# Mutating a helical minibinder against an archaeal DHHA1 domain-containing protein

A lone tyrosine is the only aromatic residue in this site on an archaeal DHHA1 domain-containing protein. It sits on a strand, while most of the site is helical and mixes aliphatic side chains with threonines and charged residues.

Target sequence: MEEATAVIQEYRKTITKYLRWVTEKPGRLEELESIYVVRGDGFIDEKVLSPVCSILSTTLTQLGKPIIAYATISGEDQVKVSSRGSDPLIQKGLNLGDIMQAAAEKYSGRGGGHDVAAGAQVPIKDVESFIKLVNDLVKKQLAGEPIGS

Starting binder, 90 residues: SEREKELEKQIEKIRKIAKKLFKSSIENGATAEEAYELTKAALPVFAVILKQRGFSEDEVKKRLKKVLKEIYKMKKEEEKKEFKRKFLLN

Folding the sequences together gives this model.
């Protein structure tokens, strides 16, 4: 009981820590038409990107958009991408697995996952174009349009 | 103005989200202090988004300060419940 309580308390402190981190410096958090973007370059280690994205999604997806976060992979010219949606977004047609796969393939990367949580890996040089494409694909899915053409 | 009406609409939405965040934290076992600190940290996240939408930073901060005062009142009310529960368990 005390061990489980301490774990839950530490988890809440971690959420609070990353909510503060995302607002400490301009450019870490950006809203696009269909998504939120967290730019975790020199701030977020790629090894913890997925937990960080999950933590931030507990707040940001309640504003009605999925969240896309990325971080540079150490020693490579690639970025790791993590994404999170919500059940209401899935009910509107969102499938992040399909979006990550389609967007990453355009930039010779790879991506996939589940409808509510998915990831990708793409070249650093393509990350801004990848983000723009993901934004467009989310818009299509939420409008009821297929994305695989 | 039309811009001010839109800001008030966004603030009202954020007020509801912030209150829900506080209440759900309590329901999941957070203390009043933990729920307050989490909710307080979330308000600047909303402020960043509103600034990017073109709203005045000062006008956003002023309105979110009022939201935070509401959450603080909820914290104080919950602290009274925490004290009562501790007393009854003894």
């Amino acid at each position: 009981m005390e061990e489980a309580t301490a774990v839950i308390q530490e988890y809440r402190k971690t959420i609070t820590k990353y909510l503060r981190w995302v607002t400490e410096k301009p450019g870490r958090l950006e809203e696009l038409e269909s998504i939120y973007v967290v730019r975790g370059d020199g701030f977020i280690d790629e090894k913890v990107l997925s937990p960080v994205c999950s933590i931030l999604s507990t707040t940001l997806t309640q504003l009605g958009k999925p969240i896309i976060a990325y971080a540079t992979i150490s020693g490579e010219d690639q970025v790791k991408v993590s994404s999170r949606g919500s059940d209401p977004l899935i009910q509107k047609g969102l499938n992040l697995g399909d979006i990550m796969q389609a967007a990453a393939e355009k930039y010779s990367g790879r991506g996939g996952g589940h409808d509510v949580a998915a990831g990708a890996q793409v070249p650093i040089k393509d990350v801004e174009s990848f983000i723009k494409l993901v934004n467009d694909l989310v818009k299509k899915q939420l409008a009821g349009e297929p994305i695989g053409s | 103005s039309e811009r001010e009406k839109e800001l008030e609409k966004q603030i009202e939405k954020i007020r509801k989200i912030a209150k829900k965040l506080f209440k759900s934290s309590i329901e999941n076992g957070a203390t009043a202090e933990e729920a307050y600190e989490l909710t307080k940290a979330a308000l600047p996240v909303f402020a960043v988004i509103l600034k990017q939408r073109g709203f005045s930073e000062d006008e956003v901060k002023k309105r979110l300060k009022k939201v935070l005062k509401e959450i603080y009142k909820m914290k104080k009310e919950e602290e009274k419940k925490e004290f009562k529960r501790k007393f009854l368990l003894n």

All structures and outcomes here are computed, not measured: each mutation's effect is inferred from a model of the complex. Mutations always change the binder, and each mutant is made from and compared with the reference, the best design so far.

## p.Phe46Asn

With p.Phe46Asn, the predicted hold on the target is firmer than the starting design's. In binder helix 2, Phe46 lies against target Thr59 and Leu63, which asparagine only grazes. Binder Ile17 gains Thr59, and binder Val45 trades Leu19 for Leu56. Removing the ring may let the helices settle better. This mutant becomes the reference.

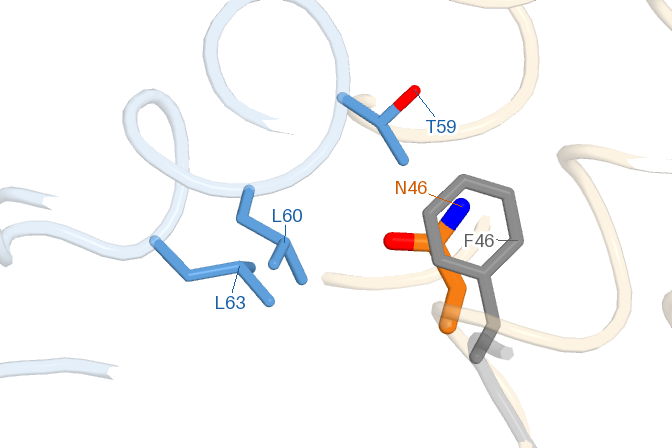
p.Phe46Asn beside target Thr59, Leu60 and Leu63, with the old side chain gray, the new one orange and target residues blue. Throughout, dashed lines are the polar contacts of just the one model drawn; only those that persist from model to model count as bonds in the text.

## p.Lys13Ile/p.Ala42Met/p.Lys65Glu

The modelled interaction benefits from p.Lys13Ile/p.Ala42Met/p.Lys65Glu. In helix 1, Ile13 meets target Gln62 and Leu63, where lysine only brushed Gln62. In helix 2, Met42 reaches target Leu19, Ile55 and Leu56, a greasy patch that alanine is too short to cover. Position 65, in helix 3, has no lasting contact either way. Added hydrophobic packing is a plausible cause, though no mutation is isolated. All three carry forward.

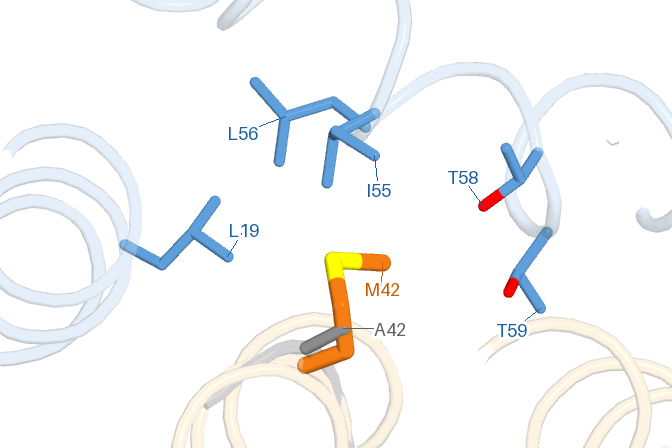
p.Ala42Met among target Leu19, Ile55, Leu56, Thr58 and Thr59.

## p.Val48Ile

The p.Val48Ile mutant should bind about as well as the reference. Both branched side chains rest on target Thr23 and Leu29 from helix 2, so the extra carbon finds no new partner. Valine stays.

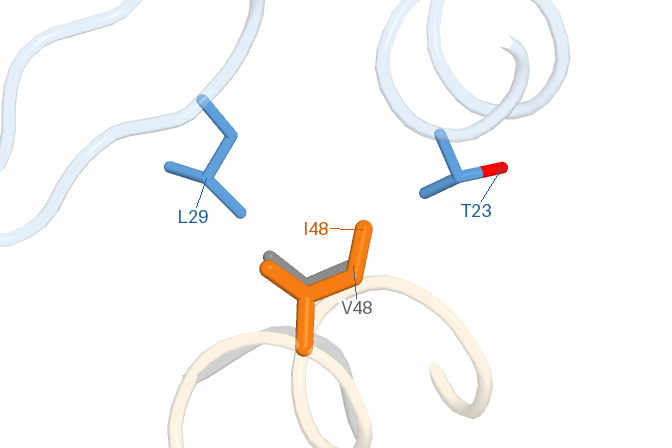
p.Val48Ile beside target Thr23 and Leu29.

## p.Ile49Leu/p.Gln52Lys/p.Arg53Leu

The predicted grip of p.Ile49Leu/p.Gln52Lys/p.Arg53Leu is looser, and the binder shifts position. In helix 2, residue 49 leaves target Leu29, Glu31 and Tyr36 for Thr59, Gln62 and Leu63. Lys52 forms a salt bridge with Glu31 but gives up glutamine's hydrogen bonds to the strand backbone. Leu53 cannot reproduce arginine's salt bridge to Glu31 or its hydrogen bonds to Tyr36 and the Leu63 backbone. Together these changes probably release an anchor, and the reference stands.

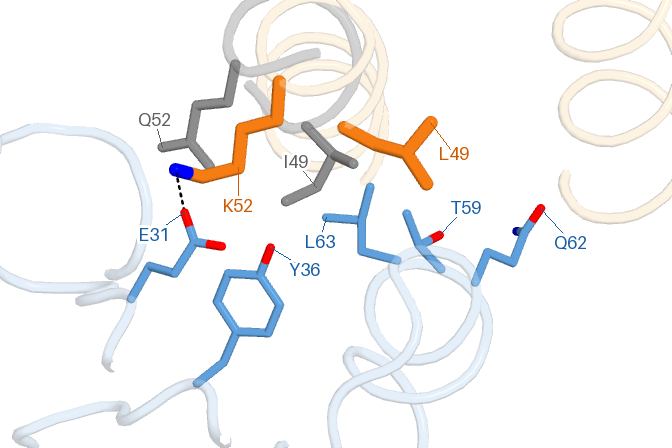
p.Ile49Leu/p.Gln52Lys near target Glu31, Tyr36, Thr59, Gln62 and Leu63, with the old binder superposed on the new pose.

## p.Glu27Asp

The computed interaction is essentially unaffected by p.Glu27Asp. Glu27, in helix 1, lies near the similarly charged target Glu2, while the shorter aspartate has no persistent contact. Any repulsion seems minor, and glutamate remains.

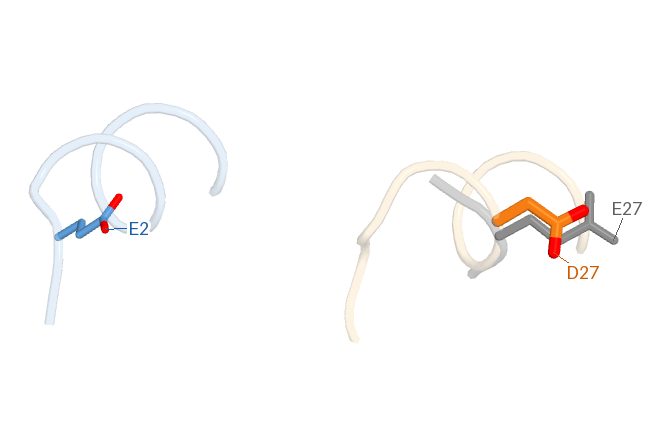
p.Glu27Asp near target Glu2.

## p.Gln10Met

The p.Gln10Met mutant is expected to match the reference in affinity. Methionine leans on target Leu63 from helix 1 just as glutamine does, while neighbouring binder Ile13 and Ile14 lose contacts. The greasier side chain is not adopted.

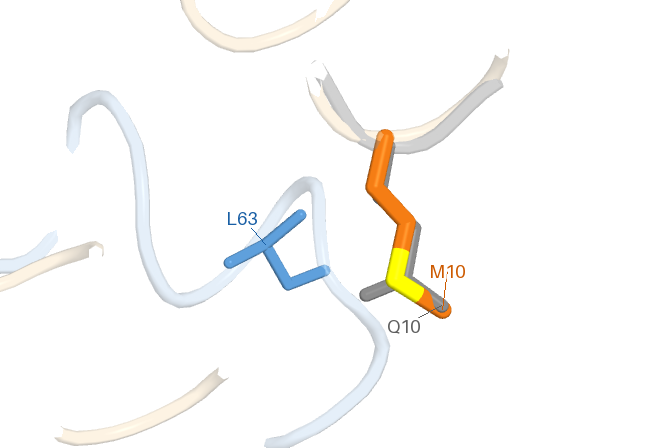
p.Gln10Met beside target Leu63.

## p.Ser24Tyr

With p.Ser24Tyr, the modelled hold is looser. Ser24, in helix 1, touches target Met1 and hydrogen-bonds to Thr5. Tyrosine touches both and adds Glu2, but loses that bond, and binder Gln52 loses its bond to the Leu29 backbone. A small hydroxyl side chain seems to fit better than a large one, so serine stays.

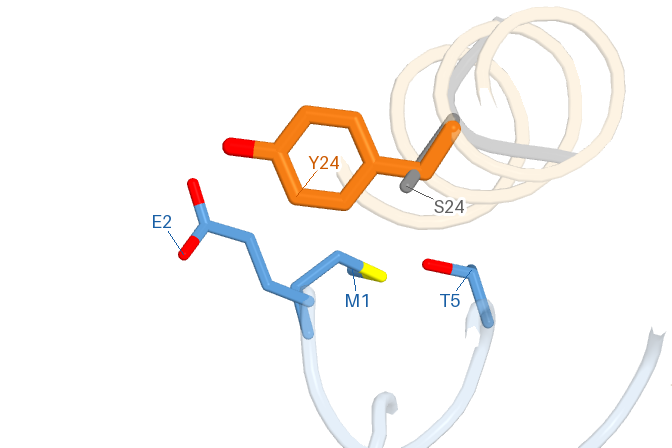
p.Ser24Tyr beside target Met1, Glu2 and Thr5.

## p.Ile13Leu/p.Leu38Phe/p.Gln52Arg

The predicted interaction suffers badly with p.Ile13Leu/p.Leu38Phe/p.Gln52Arg. Leu13 lets go of target Gln62 and Leu63, and residue 38, in helix 2, swaps target Ile8 for Leu19 and Ile55. Arg52 only skims Glu31, without glutamine's backbone hydrogen bonds. Any of these could contribute, and none is kept.

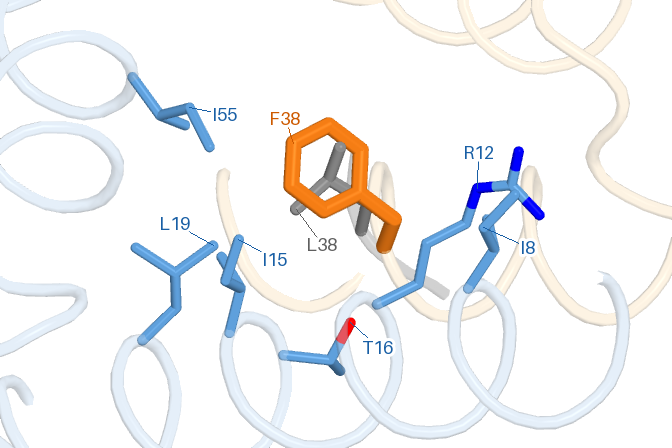
p.Leu38Phe among target Ile8, Arg12, Ile15, Thr16, Leu19 and Ile55.

## p.Ser24Asp/p.Ala30Gly/p.Glu37Asp

The p.Ser24Asp/p.Ala30Gly/p.Glu37Asp mutant should bind far less tightly than the reference. Asp24 loses target Met1 and Thr5, and loop residue Gly30 lacks the methyl group that rested on target Arg12. In helix 2, Asp37 appears too short to keep glutamate's salt bridge with target Arg20. These losses cannot be weighed separately, and the mutant is dropped.

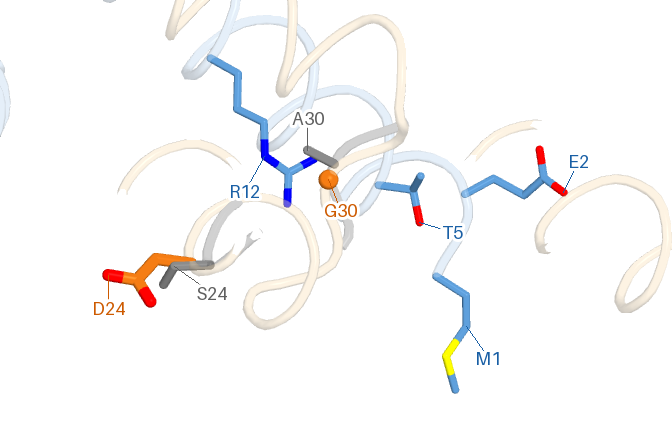
p.Ser24Asp/p.Ala30Gly near target Met1, Glu2, Thr5 and Arg12.

## p.Asn28Met/p.Ala41Ser/p.Ile49Ala

The computed grip of p.Asn28Met/p.Ala41Ser/p.Ile49Ala is much looser. In helix 1, Met28 retains a backbone hydrogen bond to target Arg12 but loses asparagine's bond to Thr5. In helix 2, polar Ser41 hardly meets target Leu19, where alanine nestled. Ala49 is too small to span target Leu29, Glu31 and Tyr36. The interface probably weakens in several places, and the reference is retained.

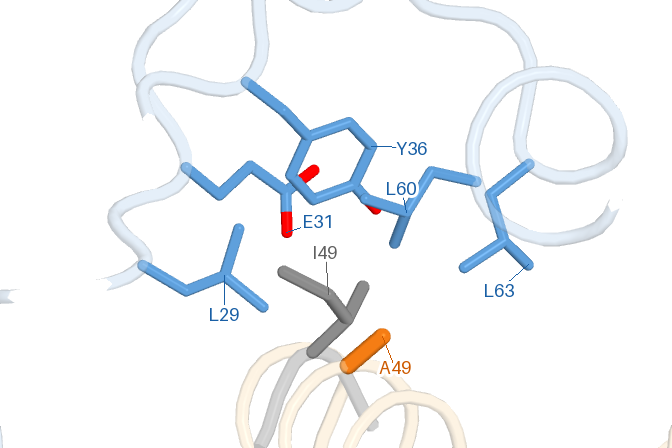
p.Ile49Ala near target Leu29, Glu31, Tyr36, Leu60 and Leu63.

## p.Ile17Gln/p.Asn28Trp/p.Leu38Ser

The modelled interaction suffers heavily with p.Ile17Gln/p.Asn28Trp/p.Leu38Ser. In helix 1, residue 17 moves from target Thr58 and Thr59 to Gln62. Trp28 reaches target Ile8 but forfeits the hydrogen bonds to Thr5 and Arg12, while Ser38 loses Ile8. The ring apparently cannot make up for the lost bonds and aliphatic packing. Nothing carries forward.

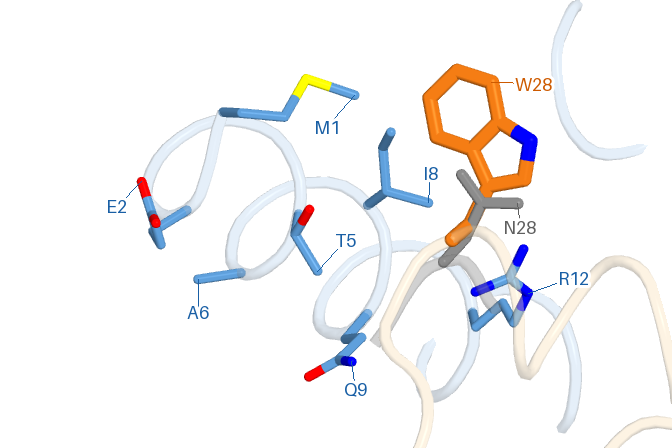
p.Asn28Trp among target Met1, Glu2, Thr5, Ala6, Ile8, Gln9 and Arg12.

## p.Gln10Phe

The p.Gln10Phe mutant should bind about as tightly as the reference. The ring takes glutamine's place on target Leu63. Binder Ile13, Ile14 and Lys20 lose contacts while Ile17 and Glu34 gain others, suggesting that these peripheral contacts are exchangeable. Glutamine remains.

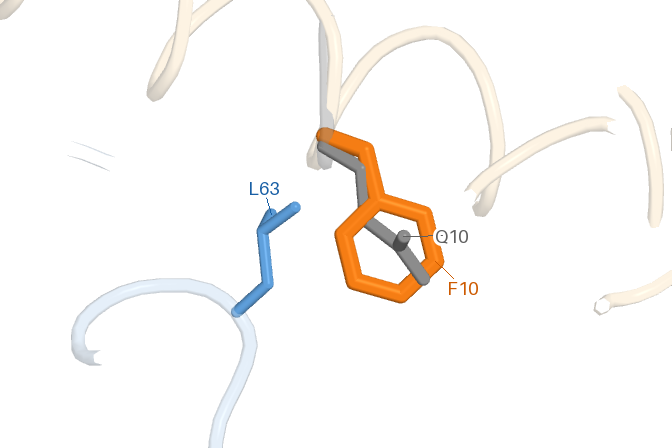
p.Gln10Phe beside target Leu63.

## p.Leu21Phe/p.Glu34Leu/p.Leu38Trp

With p.Leu21Phe/p.Glu34Leu/p.Leu38Trp, the predicted hold is far looser. In helix 1, Phe21 loses leucine's contact with target Met1. In helix 2, Leu34 exchanges a salt bridge with target Arg12 for contact with Gln9, and Trp38 leaves target Ile8 for Arg12, Ile15 and Ile55. The bulky rings may disturb the fit, though neither is tested alone. The mutant is set aside.

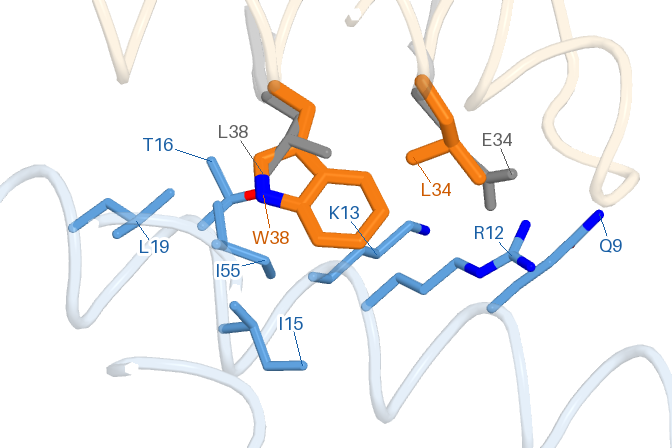
p.Leu38Trp/p.Glu34Leu near target Gln9, Arg12, Lys13, Ile15, Thr16, Leu19 and Ile55.

## p.Gln10Trp

The computed interaction is about the same with p.Gln10Trp. Even tryptophan settles only on target Leu63, like glutamine, methionine and phenylalanine. The position appears indifferent to size and polarity, so the reference is unchanged.

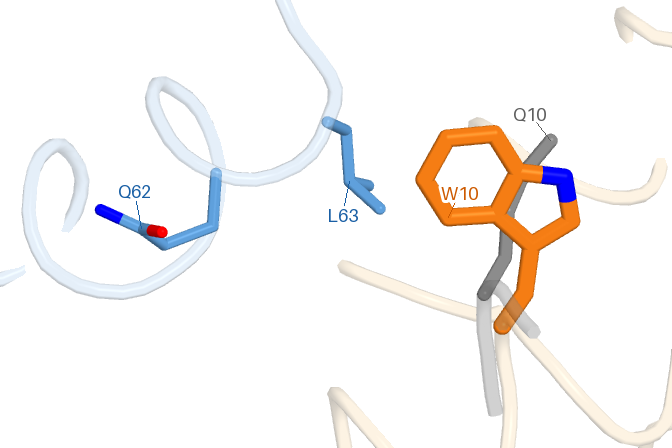
p.Gln10Trp near target Gln62 and Leu63.

## p.Glu34Asp

The p.Glu34Asp mutant is expected to bind as well as the reference. The shorter acid loses the salt bridge to target Arg12 and only brushes it and target Lys13. That bridge thus seems dispensable, at least while the negative charge remains. Glutamate stays.

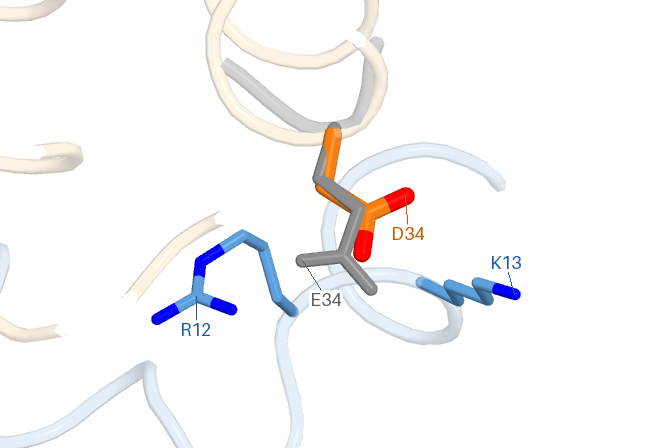
p.Glu34Asp near target Arg12 and Lys13.

## p.Pro44Gly

The modelled grip of p.Pro44Gly is firmer. Glycine gives up most of proline's contact with target Thr23, while neighbouring binder Val45 regains target Leu19. Removing the rigid ring may let helix 2 seat better, although the contacts alone do not settle why. This mutant becomes the reference.

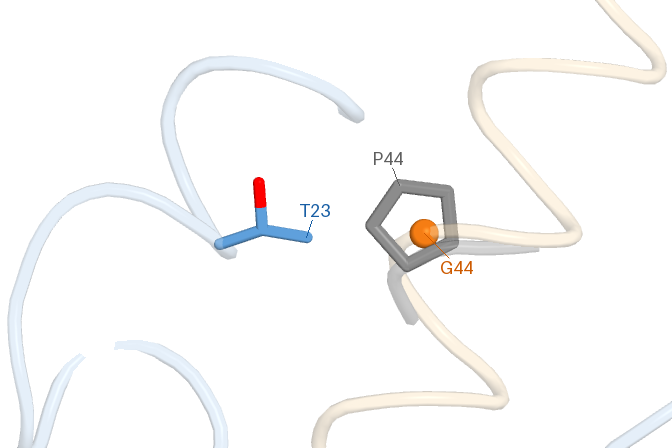
p.Pro44Gly beside target Thr23.

## What this target wants from a binder

The best design, p.Lys13Ile/p.Ala42Met/p.Pro44Gly/p.Phe46Asn/p.Lys65Glu, is predicted to bind far better than the starting one, with a confidently modelled interface.

Final binder: SEREKELEKQIEIIRKIAKKLFKSSIENGATAEEAYELTKAMLGVNAVILKQRGFSEDEVKKRLEKVLKEIYKMKKEEEKKEFKRKFLLN

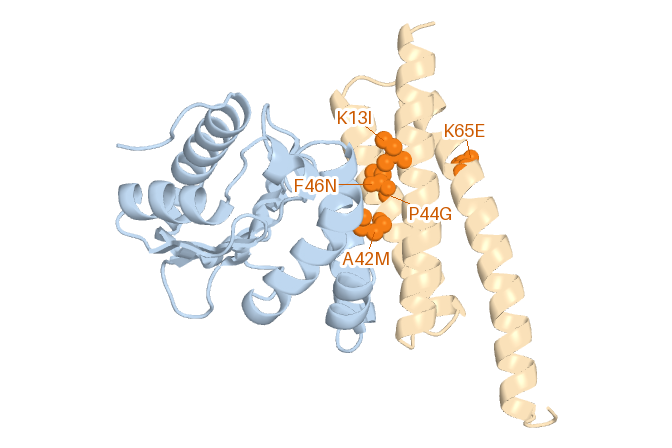
The final complex, with the target pale blue, the binder pale orange and side chains that differ from the start as orange spheres.

The predictions favor a largely aliphatic centre. Binder Ala41, Met42, Val45 and Val48 cover target Leu19, Thr23, Leu29, Leu56 and Leu60, while isoleucines at binder positions 13, 14 and 17 line target Thr58, Thr59 and Leu63. Nearby, glycine is favored over proline at 44, and asparagine over phenylalanine at 46.

They also favor well-placed polar groups on either side. Binder Ser24 and Asn28 hydrogen-bond to target Thr5, and binder Glu37 pairs with target Arg20. Binder Gln52 and Arg53, beside hydrophobic Ile49, hold the strands around target Glu31 and Tyr36. Most evidence for these comes from combined mutants, so individual contributions remain uncertain.

The predictions argue against tyrosine at binder position 24 and, less directly, against replacing Asn28, Leu38, Ile49 or Gln52. They show no gain from larger side chains at 10 or 48, or from shorter acids at 27 or 34.